# Side-chain swaps in a nanobody against ribosome-binding factor A

The surface this nanobody covers on ribosome-binding factor A, a protein from Spirochaetota, runs from the face of a helix across a loop to a neighboring strand. Exposed hydrophobic side chains sit among polar ones along it. The effect of each sequence change is inferred from predicted complexes, so structures and outcomes alike are computed, not measured.

Target sequence: MPQSNVNPRKLRLAEAILHIVQSAIIFEVEHKDIHKTTFINRVEISDDKKYAKIFVVPGSSDIAKIENEIDALNKISGFFRKKIASEVKVRVVPELKFVFDAGYIKAESVLKTLNNLNNEDNPQ

Starting nanobody: DVQLVESGGGLVQPGGSLRLSCAASESISSIIILAWYRQGPGEQRELVAVITIGGIAFYADSVKGRFTISRDNAKNMVYLLMSNLRPEDTAVYYCNRHEGKPWGQGTQVTVSS

Co-folded model of the target and the binder:
């Protein structure tokens, strides 16, 4: 039933998920591939609230470490879903998908790749 | 590496307030996570508060509602405002960034009646 809170509820859920996941990464997660400095930039929730995409700014600029961190976060998504279930009053906790936020990643190797493409970027 | 120097510690009565300062040797504006830690007598060092590059703060349960972390990128400073202090807050307080950088000297906070 659409009420005055359709968009505000989705926004509040996204903010709650962001805070819960970020806090858990900082204070509770102990995993060799997940850094305490991992930063959640934003959360996008699907219209049916079944899915949440979590945009991650990793604590490392090393591409391989970033990929390992995202994989680790997704592998323990059940842990995060339990935290959300205990702290947020929702009927169904969204499925979580962690993705890296390319706009924030300071990756020297990515910059080198872009520079190489520019050097090789010639009209055929 | 940025060097972080803690200051502002002291002796305070229970219920009192104190503001700790952390001066950085170079710009902190691009540092994604800055944090305060503490180590009490005979205890392991524990994370107390975190502030992100976006200015969002996170706290350990033991200090939530009493402590406020902030960062001033223009002055290259990180602060910890401690209110309603308790004897169990007695510790050496450290400021650091993520990656296990060398710890500074810290600043002693003693809460004693």
């Amino acid at each position: 039933m659409p009420q005055s809170n359709v968009n505000p509820r989705k926004l509040r859920l996204a903010e709650a998920i962001l805070h819960i996941v970020q806090s858990a990464i900082i204070f509770e997660v102990e995993h060799k591939d997940i850094h305490k400095t991992t930063f959640i930039n934003r959360v996008e929730i699907s219209d049916d609230k079944k899915y949440a995409k979590i945009f991650v700014v990793p604590g490392s600029s090393d591409i391989a470490k970033i990929e390992n961190e995202i994989d680790a976060l997704n592998k323990i998504s059940g842990f995060f879903r339990k935290k959300i279930a205990s702290e947020v009053k929702v009927r169904v906790v969204p499925e979580l998908k962690f993705v890296f936020d390319a706009g924030y990643i300071k990756a020297e190797s990515v910059l080198k790749t872009l520079n190489n493409l520019n050097n090789e970027d010639n009209p055929q | 590496d940025v060097q972080l120097v803690e200051s502002g510690g002291g002796l305070v009565q229970p219920g009192g307030s104190l503001r700790l300062s952390c001066a950085a040797s170079e710009s902190i504006s691009s540092i994604i996570i800055l944090a305060w830690y503490r180590q009490g007598p005979g205890e392991q060092r524990e994370l107390v508060a975190v502030i992100t590059i976006g200015g969002i703060a996170f706290y350990a349960d033991s200090v939530k509602g009493r402590f406020t972390i902030s960062r001033d990128n223009a002055k290259n400073m990180v602060y910890l405002l401690m209110s309603n202090l308790r004897p169990e807050d007695t510790a050496v307080y450290y400021c650091n960034r993520h990656e296990g950088k060398p710890w500074g000297q810290g600043t002693q906070v003693t809460v004693s009646s």

Residues are numbered sequentially along each chain, not by an antibody convention.

In the starting model, binder Phe58 in CDR2 lies along the target helix against His19, Gln22, Ser23 and Ile26. Binder Val50 also meets Ile26, framework Leu47 reaches Ile26 and Phe27, and framework Ala60 touches Phe27. On the strand, target Phe39 is surrounded by binder Ile32 from CDR1 and Thr52 and Ile53 from CDR2. Binder Ile33 and His98 rest against target Thr37 in the loop.

## Trial 1: Val50→Leu

Predicted binding after Val50→Leu is worse than that of the starting design. Binder Val50, in CDR2, sits against target Ile26, whereas the leucine variant yields no reliable pose. Leucine is also hydrophobic, but it is longer and branches farther from the backbone. It may fit this spot poorly, though there are no dependable new contacts to confirm that.

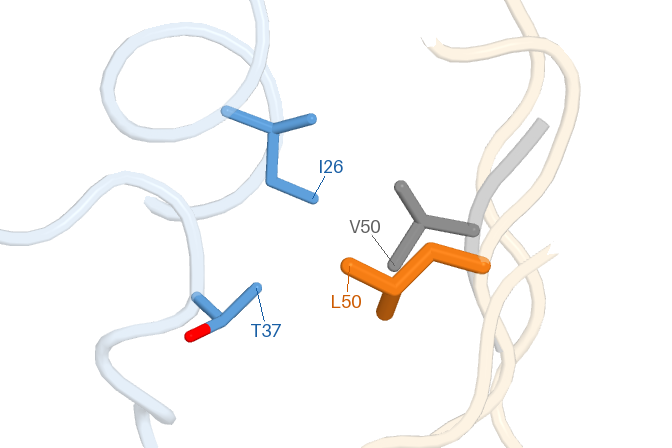
Val50→Leu near target Ile26 and Thr37, with the old side chain in gray, the new one in orange and target residues in blue. These views use one predicted model apiece and draw its polar contacts as dashes; the text follows the consensus of the predictions, so the two can differ.

## Trial 2: Ala57→Arg

Under Ala57→Arg, binding to the target is predicted to be worse. The CDR2 alanine only grazes target His19, and with arginine the complex cannot be placed with confidence. A long, charged side chain may be hard to accommodate where a methyl group sat.

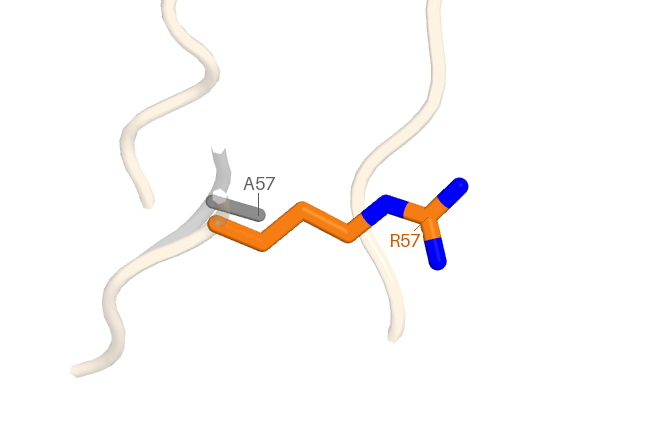
Ala57→Arg, with no target residue close enough to be drawn.

## Trial 3: Thr52→Val

Carrying Thr52→Val, the modelled complex appears less stable than the starting one. Binder Thr52 rests on target Phe39, while the valine variant has no convincing docked position. The two side chains have nearly the same shape, with a methyl replacing the hydroxyl. That hydroxyl may therefore matter, perhaps to the conformation of CDR2, although no hydrogen bond from it to the target is seen.

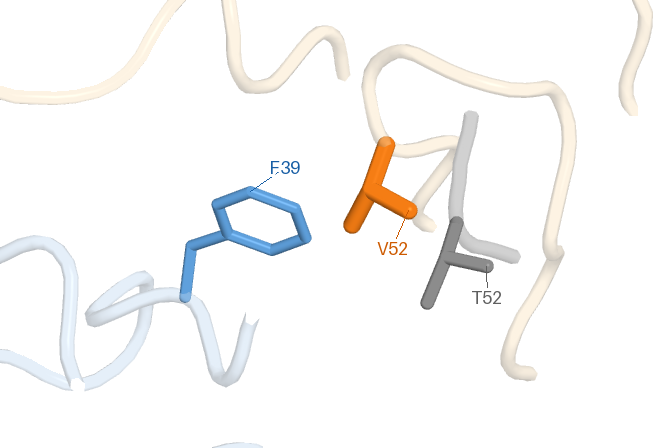
Thr52→Val beside target Phe39.

## Trial 4: Tyr59→Trp

The predicted effect of Tyr59→Trp on binding is unfavorable. Binder Tyr59, in CDR2, makes only glancing contact with target Phe27. The larger indole leaves the pose uncertain, so the contacts cannot explain the loss. The starting design remains the best design so far.

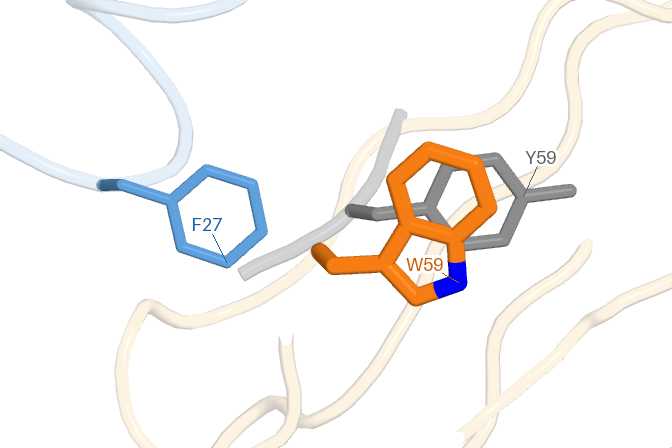
Tyr59→Trp near target Phe27.

## Trial 5: His98→Phe

Binding after His98→Phe is predicted to be better than that of the starting design. In CDR3, histidine meets only target Thr37. Phenylalanine keeps that contact and extends to Ile26 and Lys36, bridging the helix and the loop. A nonpolar ring plausibly suits the isoleucine, the threonine methyl and the hydrocarbon stem of the lysine better than a polar imidazole does.

The surroundings shift too. The backbone of binder Ala57 forms a hydrogen bond with target His19, and binder Glu99 settles against Thr37, while binder Val50 loses its contact with Ile26. Phe98 is carried forward.

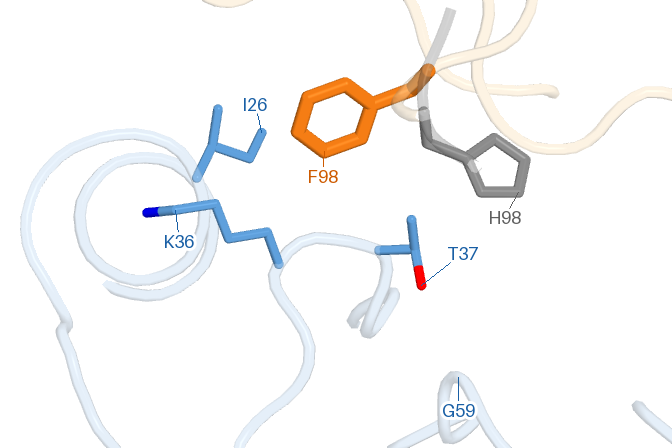
His98→Phe with target Ile26, Lys36, Thr37 and Gly59.

## Trial 6: Ala57→Gly

Under Ala57→Gly, predicted binding improves on the Phe98 design. The contacts do not explain this: the alanine backbone hydrogen-bonds to target His19, whereas glycine only brushes that residue in this model. Glycine allows backbone angles that other residues resist, so it may ease strain in CDR2. A preference for minimal bulk would also fit the earlier loss with arginine. Gly57 joins Phe98 in the best design so far.

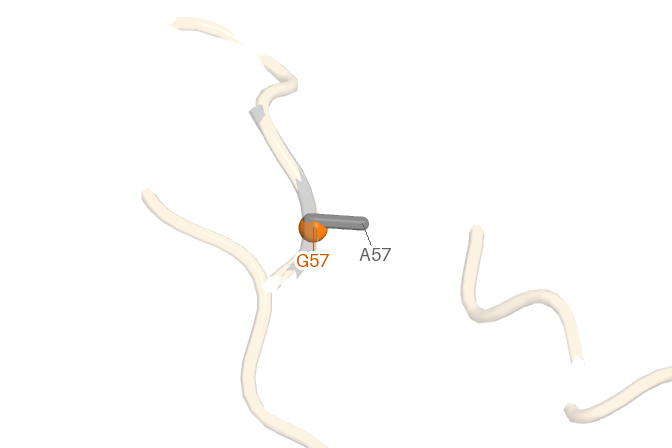
Ala57→Gly, with no target residue near enough to appear.

## Trial 7: Thr52→Ile

With Thr52→Ile, the modelled complex appears far less stable than the best design so far. Threonine lies against target Phe39, but isoleucine holds no consistent contact with the target, and neighboring binder Ile53 comes off Phe39 as well. Both valine and isoleucine remove the hydroxyl, and both fare worse. The likely lesson is that this position needs a small, polar side chain to keep CDR2 seated, even though it faces an aromatic ring.

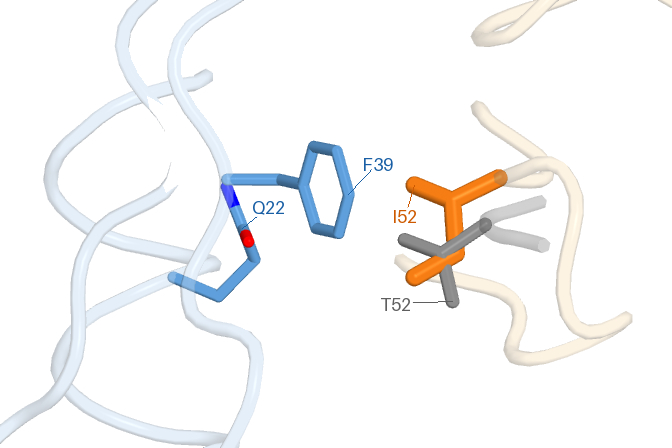
Thr52→Ile with target Gln22 and Phe39.

## Trial 8: Ile32→Ala

The computed effect of Ile32→Ala on binding is unfavorable. This CDR1 position touches target Phe39 before and after the swap, but binder Thr52 loses its own contact with the ring. Alanine offers much less hydrophobic surface, and the isoleucine probably also helps hold the group of side chains around Phe39 together.

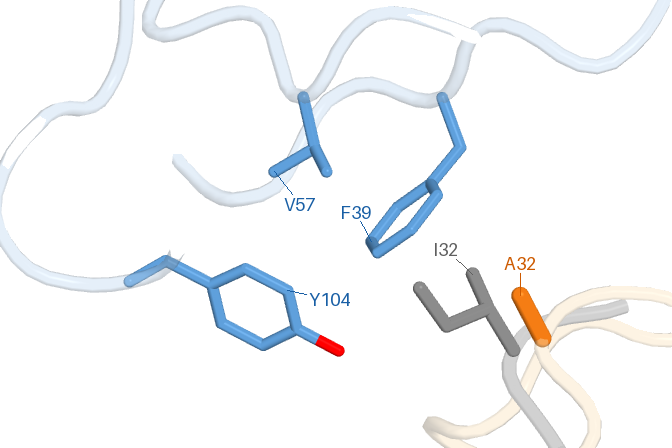
Ile32→Ala with target Phe39, Val57 and Tyr104.

## Trial 9: Phe58→Ser

Predicted binding after Phe58→Ser is far worse than that of the best design so far. The binder's phenylalanine spans target His19, Gln22, Ser23 and Ile26, on successive turns of the helix. With serine, no trustworthy pose emerges. A short polar side chain cannot cover the same surface, which suggests that the ring is a main anchor.

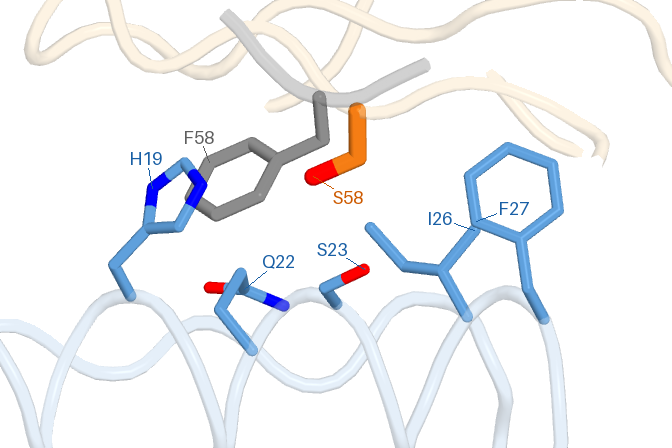
Phe58→Ser against target His19, Gln22, Ser23, Ile26 and Phe27.

## Trial 10: Tyr59→Trp

Under Tyr59→Trp, now made alongside Gly57 and Phe98, binding is predicted to be worse. This time there is a pose to inspect. Tyrosine skims target Phe27, and tryptophan skims both Phe27 and His19 without settling against either. The extra bulk buys no close packing, although these faint contacts do not show why it carries a cost.

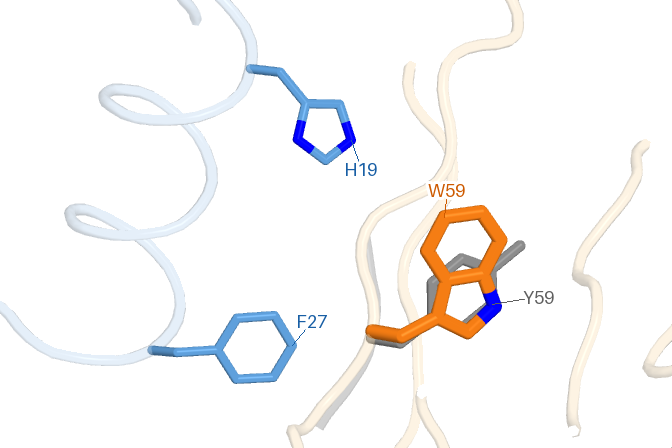
Tyr59→Trp near target His19 and Phe27.

## Trial 11: Ile33→Gln

Carrying Ile33→Gln, the modelled complex appears far more stable than the best design so far. The old and new CDR1 side chains both rest on target Thr37, and the visible gain lies elsewhere, with binder Glu99 now lying against target Lys36.

Glutamine is flexible, unbranched near the backbone and polar at its tip. It may suit this polar loop better than isoleucine and let CDR3 sit closer. No new hydrogen bond is evident, however, and the contacts account only partly for so large a change. Gln33 is carried forward with Gly57 and Phe98.

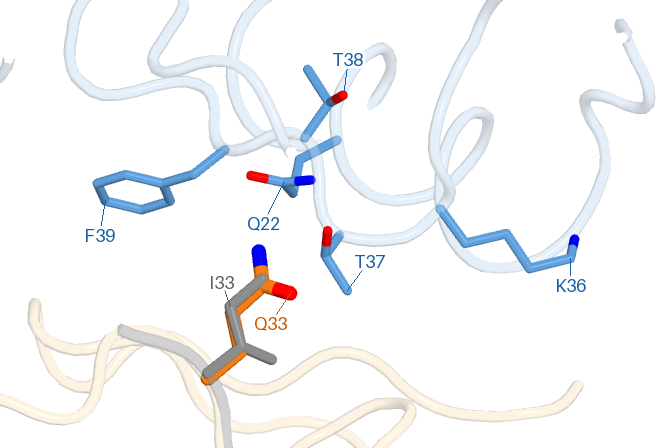
Ile33→Gln with target Gln22, Lys36, Thr37, Thr38 and Phe39.

## Trial 12: Ile56→Lys

Ile56→Lys has essentially no predicted effect on binding. Binder Ile56, in CDR2, lightly touches target Leu18 and His19. Lysine makes fuller contact with Leu18, presumably through its hydrocarbon stem, but this brings no clear benefit. Ile56 stays.

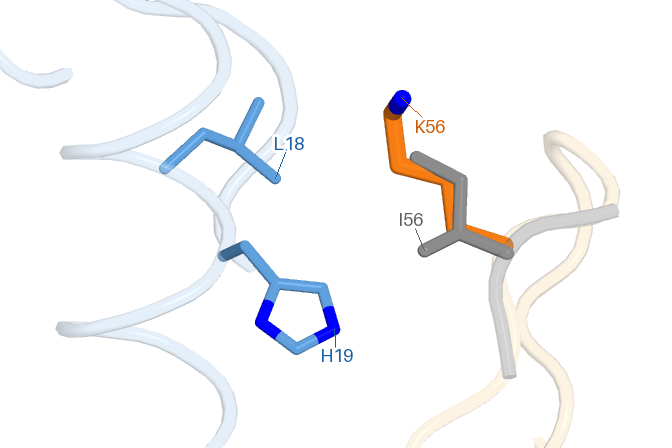
Ile56→Lys beside target Leu18 and His19.

## Trial 13: Ile53→Val

Binding after Ile53→Val is predicted to be on par with that of the best design so far. Both side chains lie against target Phe39. Valine keeps the branched, hydrophobic character, so the extra carbon of isoleucine seems dispensable at this CDR2 position. The swap is not carried forward.

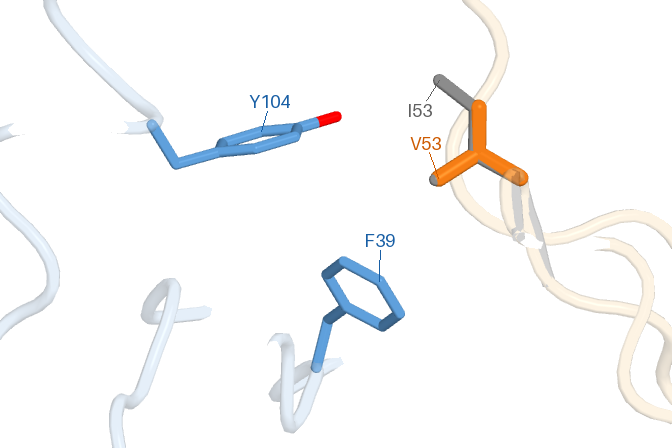
Ile53→Val with target Phe39 and Tyr104, the old binder laid onto the new pose.

## Trial 14: Ile56→Thr

Under Ile56→Thr, predicted binding is about the same. Threonine gives up the faint contact with target Leu18 and keeps a marginal one with His19. Hydrophobic, charged and small polar side chains all perform similarly here, suggesting that binder position 56 lies at the rim of the interface and contributes little. Isoleucine is retained.

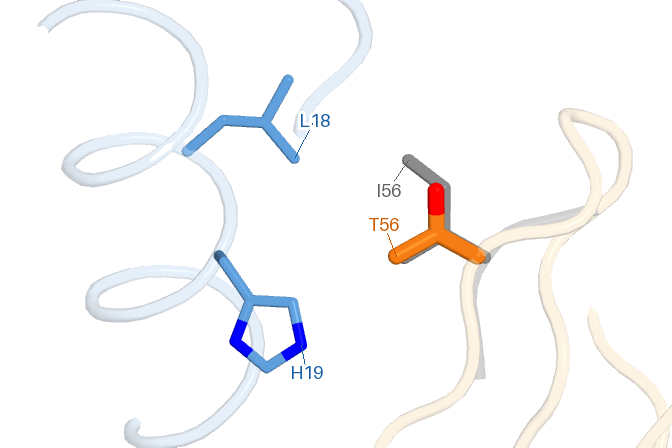
Ile56→Thr beside target Leu18 and His19.

## Trial 15: Phe98→Asn

With Phe98→Asn, the modelled complex appears much less stable than the best design so far. Phenylalanine reaches target Ile26, Lys36 and Thr37, whereas asparagine keeps only Thr37. Binder Glu99 also loses its contact with Lys36. Like the original histidine, asparagine is polar and falls short of the helix, supporting the inference that a large nonpolar side chain is useful between helix and loop.

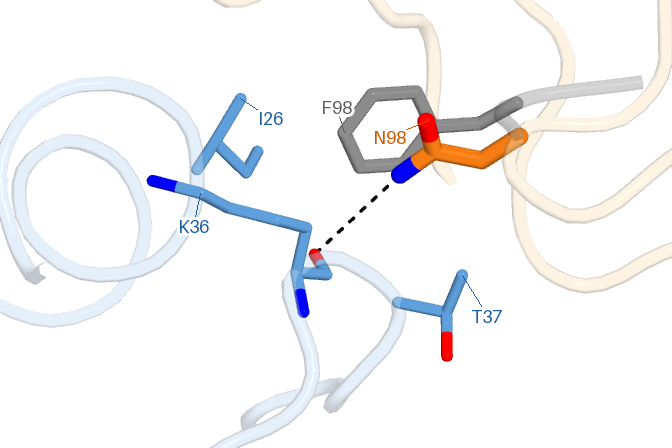
Phe98→Asn with target Ile26, Lys36 and Thr37.

## Trial 16: Tyr59→Phe

The computed effect of Tyr59→Phe on binding is neutral. Either ring makes only a slight contact with target Phe27, so the tyrosine hydroxyl appears to add little. Taken with the tryptophan trials, this suggests that the position tolerates a single aromatic ring better than a bulkier fused one. Tyr59 stays.

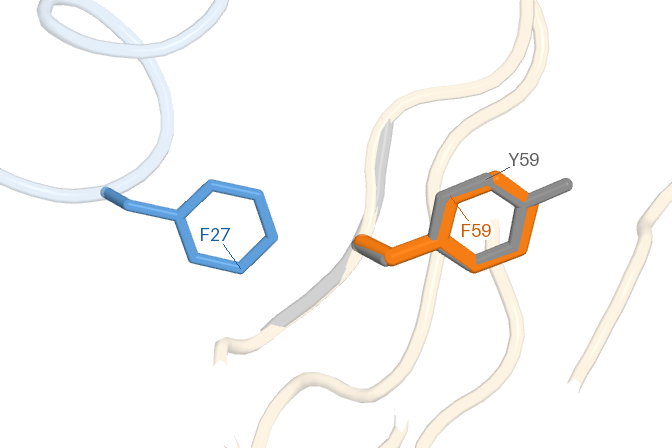
Tyr59→Phe near target Phe27.

## Trial 17: Phe58→Arg

Predicted binding after Phe58→Arg is far worse than that of the best design so far. The ring's seat on target His19, Gln22, Ser23 and Ile26 gives way to an unresolved pose, as it does with serine. Arginine is large but flexible and charged, so size alone seems insufficient. This helix face probably calls for a flat, hydrophobic side chain.

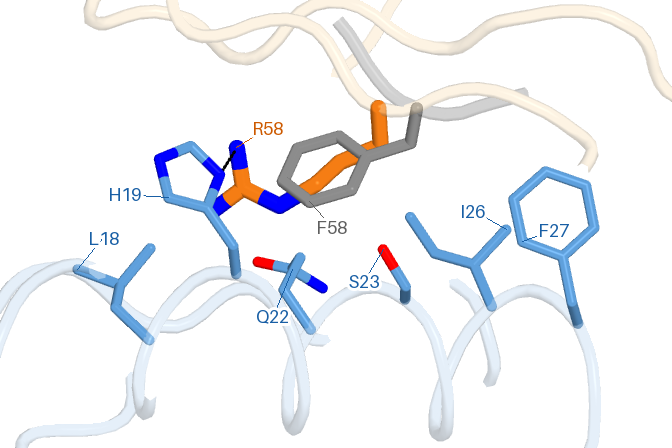
Phe58→Arg against target Leu18, His19, Gln22, Ser23, Ile26 and Phe27.

## The best design: Ile33→Gln/Ala57→Gly/His98→Phe

The best design overall is the one reached in trial 11. It is predicted to bind far better than the start, and its interface is modelled with confidence.

Final nanobody: DVQLVESGGGLVQPGGSLRLSCAASESISSIIQLAWYRQGPGEQRELVAVITIGGIGFYADSVKGRFTISRDNAKNMVYLLMSNLRPEDTAVYYCNRFEGKPWGQGTQVTVSS

In the final model, binder Val50 touches target Ile26 and the Gly57 backbone hydrogen-bonds to His19. Both contacts are missing from some intermediate models, so they may be sensitive to small shifts in pose.

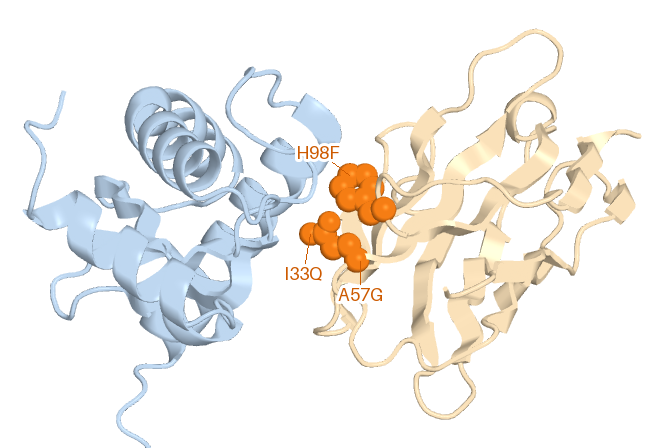
The whole final complex, with the target in pale blue, the binder in pale orange and the side chains that differ from the start as orange spheres.

## What this target wants from a binder

On the helix, the predictions favor phenylalanine at binder position 58, covering target His19, Gln22, Ser23 and Ile26, with compact Val50 against Ile26 and glycine at 57. Binder Leu47 and Ala60 cover target Phe27, though neither is varied here. At the loop, they favor phenylalanine at 98, linking target Ile26 to Lys36 and Thr37, and glutamine at 33, with Glu99 lying alongside Lys36 and Thr37. Around target Phe39, they favor a substantial hydrophobic side chain at 32, threonine at 52, and isoleucine or valine at 53.

Binder position 56 accepts varied chemistry, and 59 accepts tyrosine or phenylalanine. The predictions argue against polar or charged replacements for the rings at 58 and 98, nonpolar replacements for Thr52, trimming Ile32 to alanine, and added bulk at 50, 57 or 59.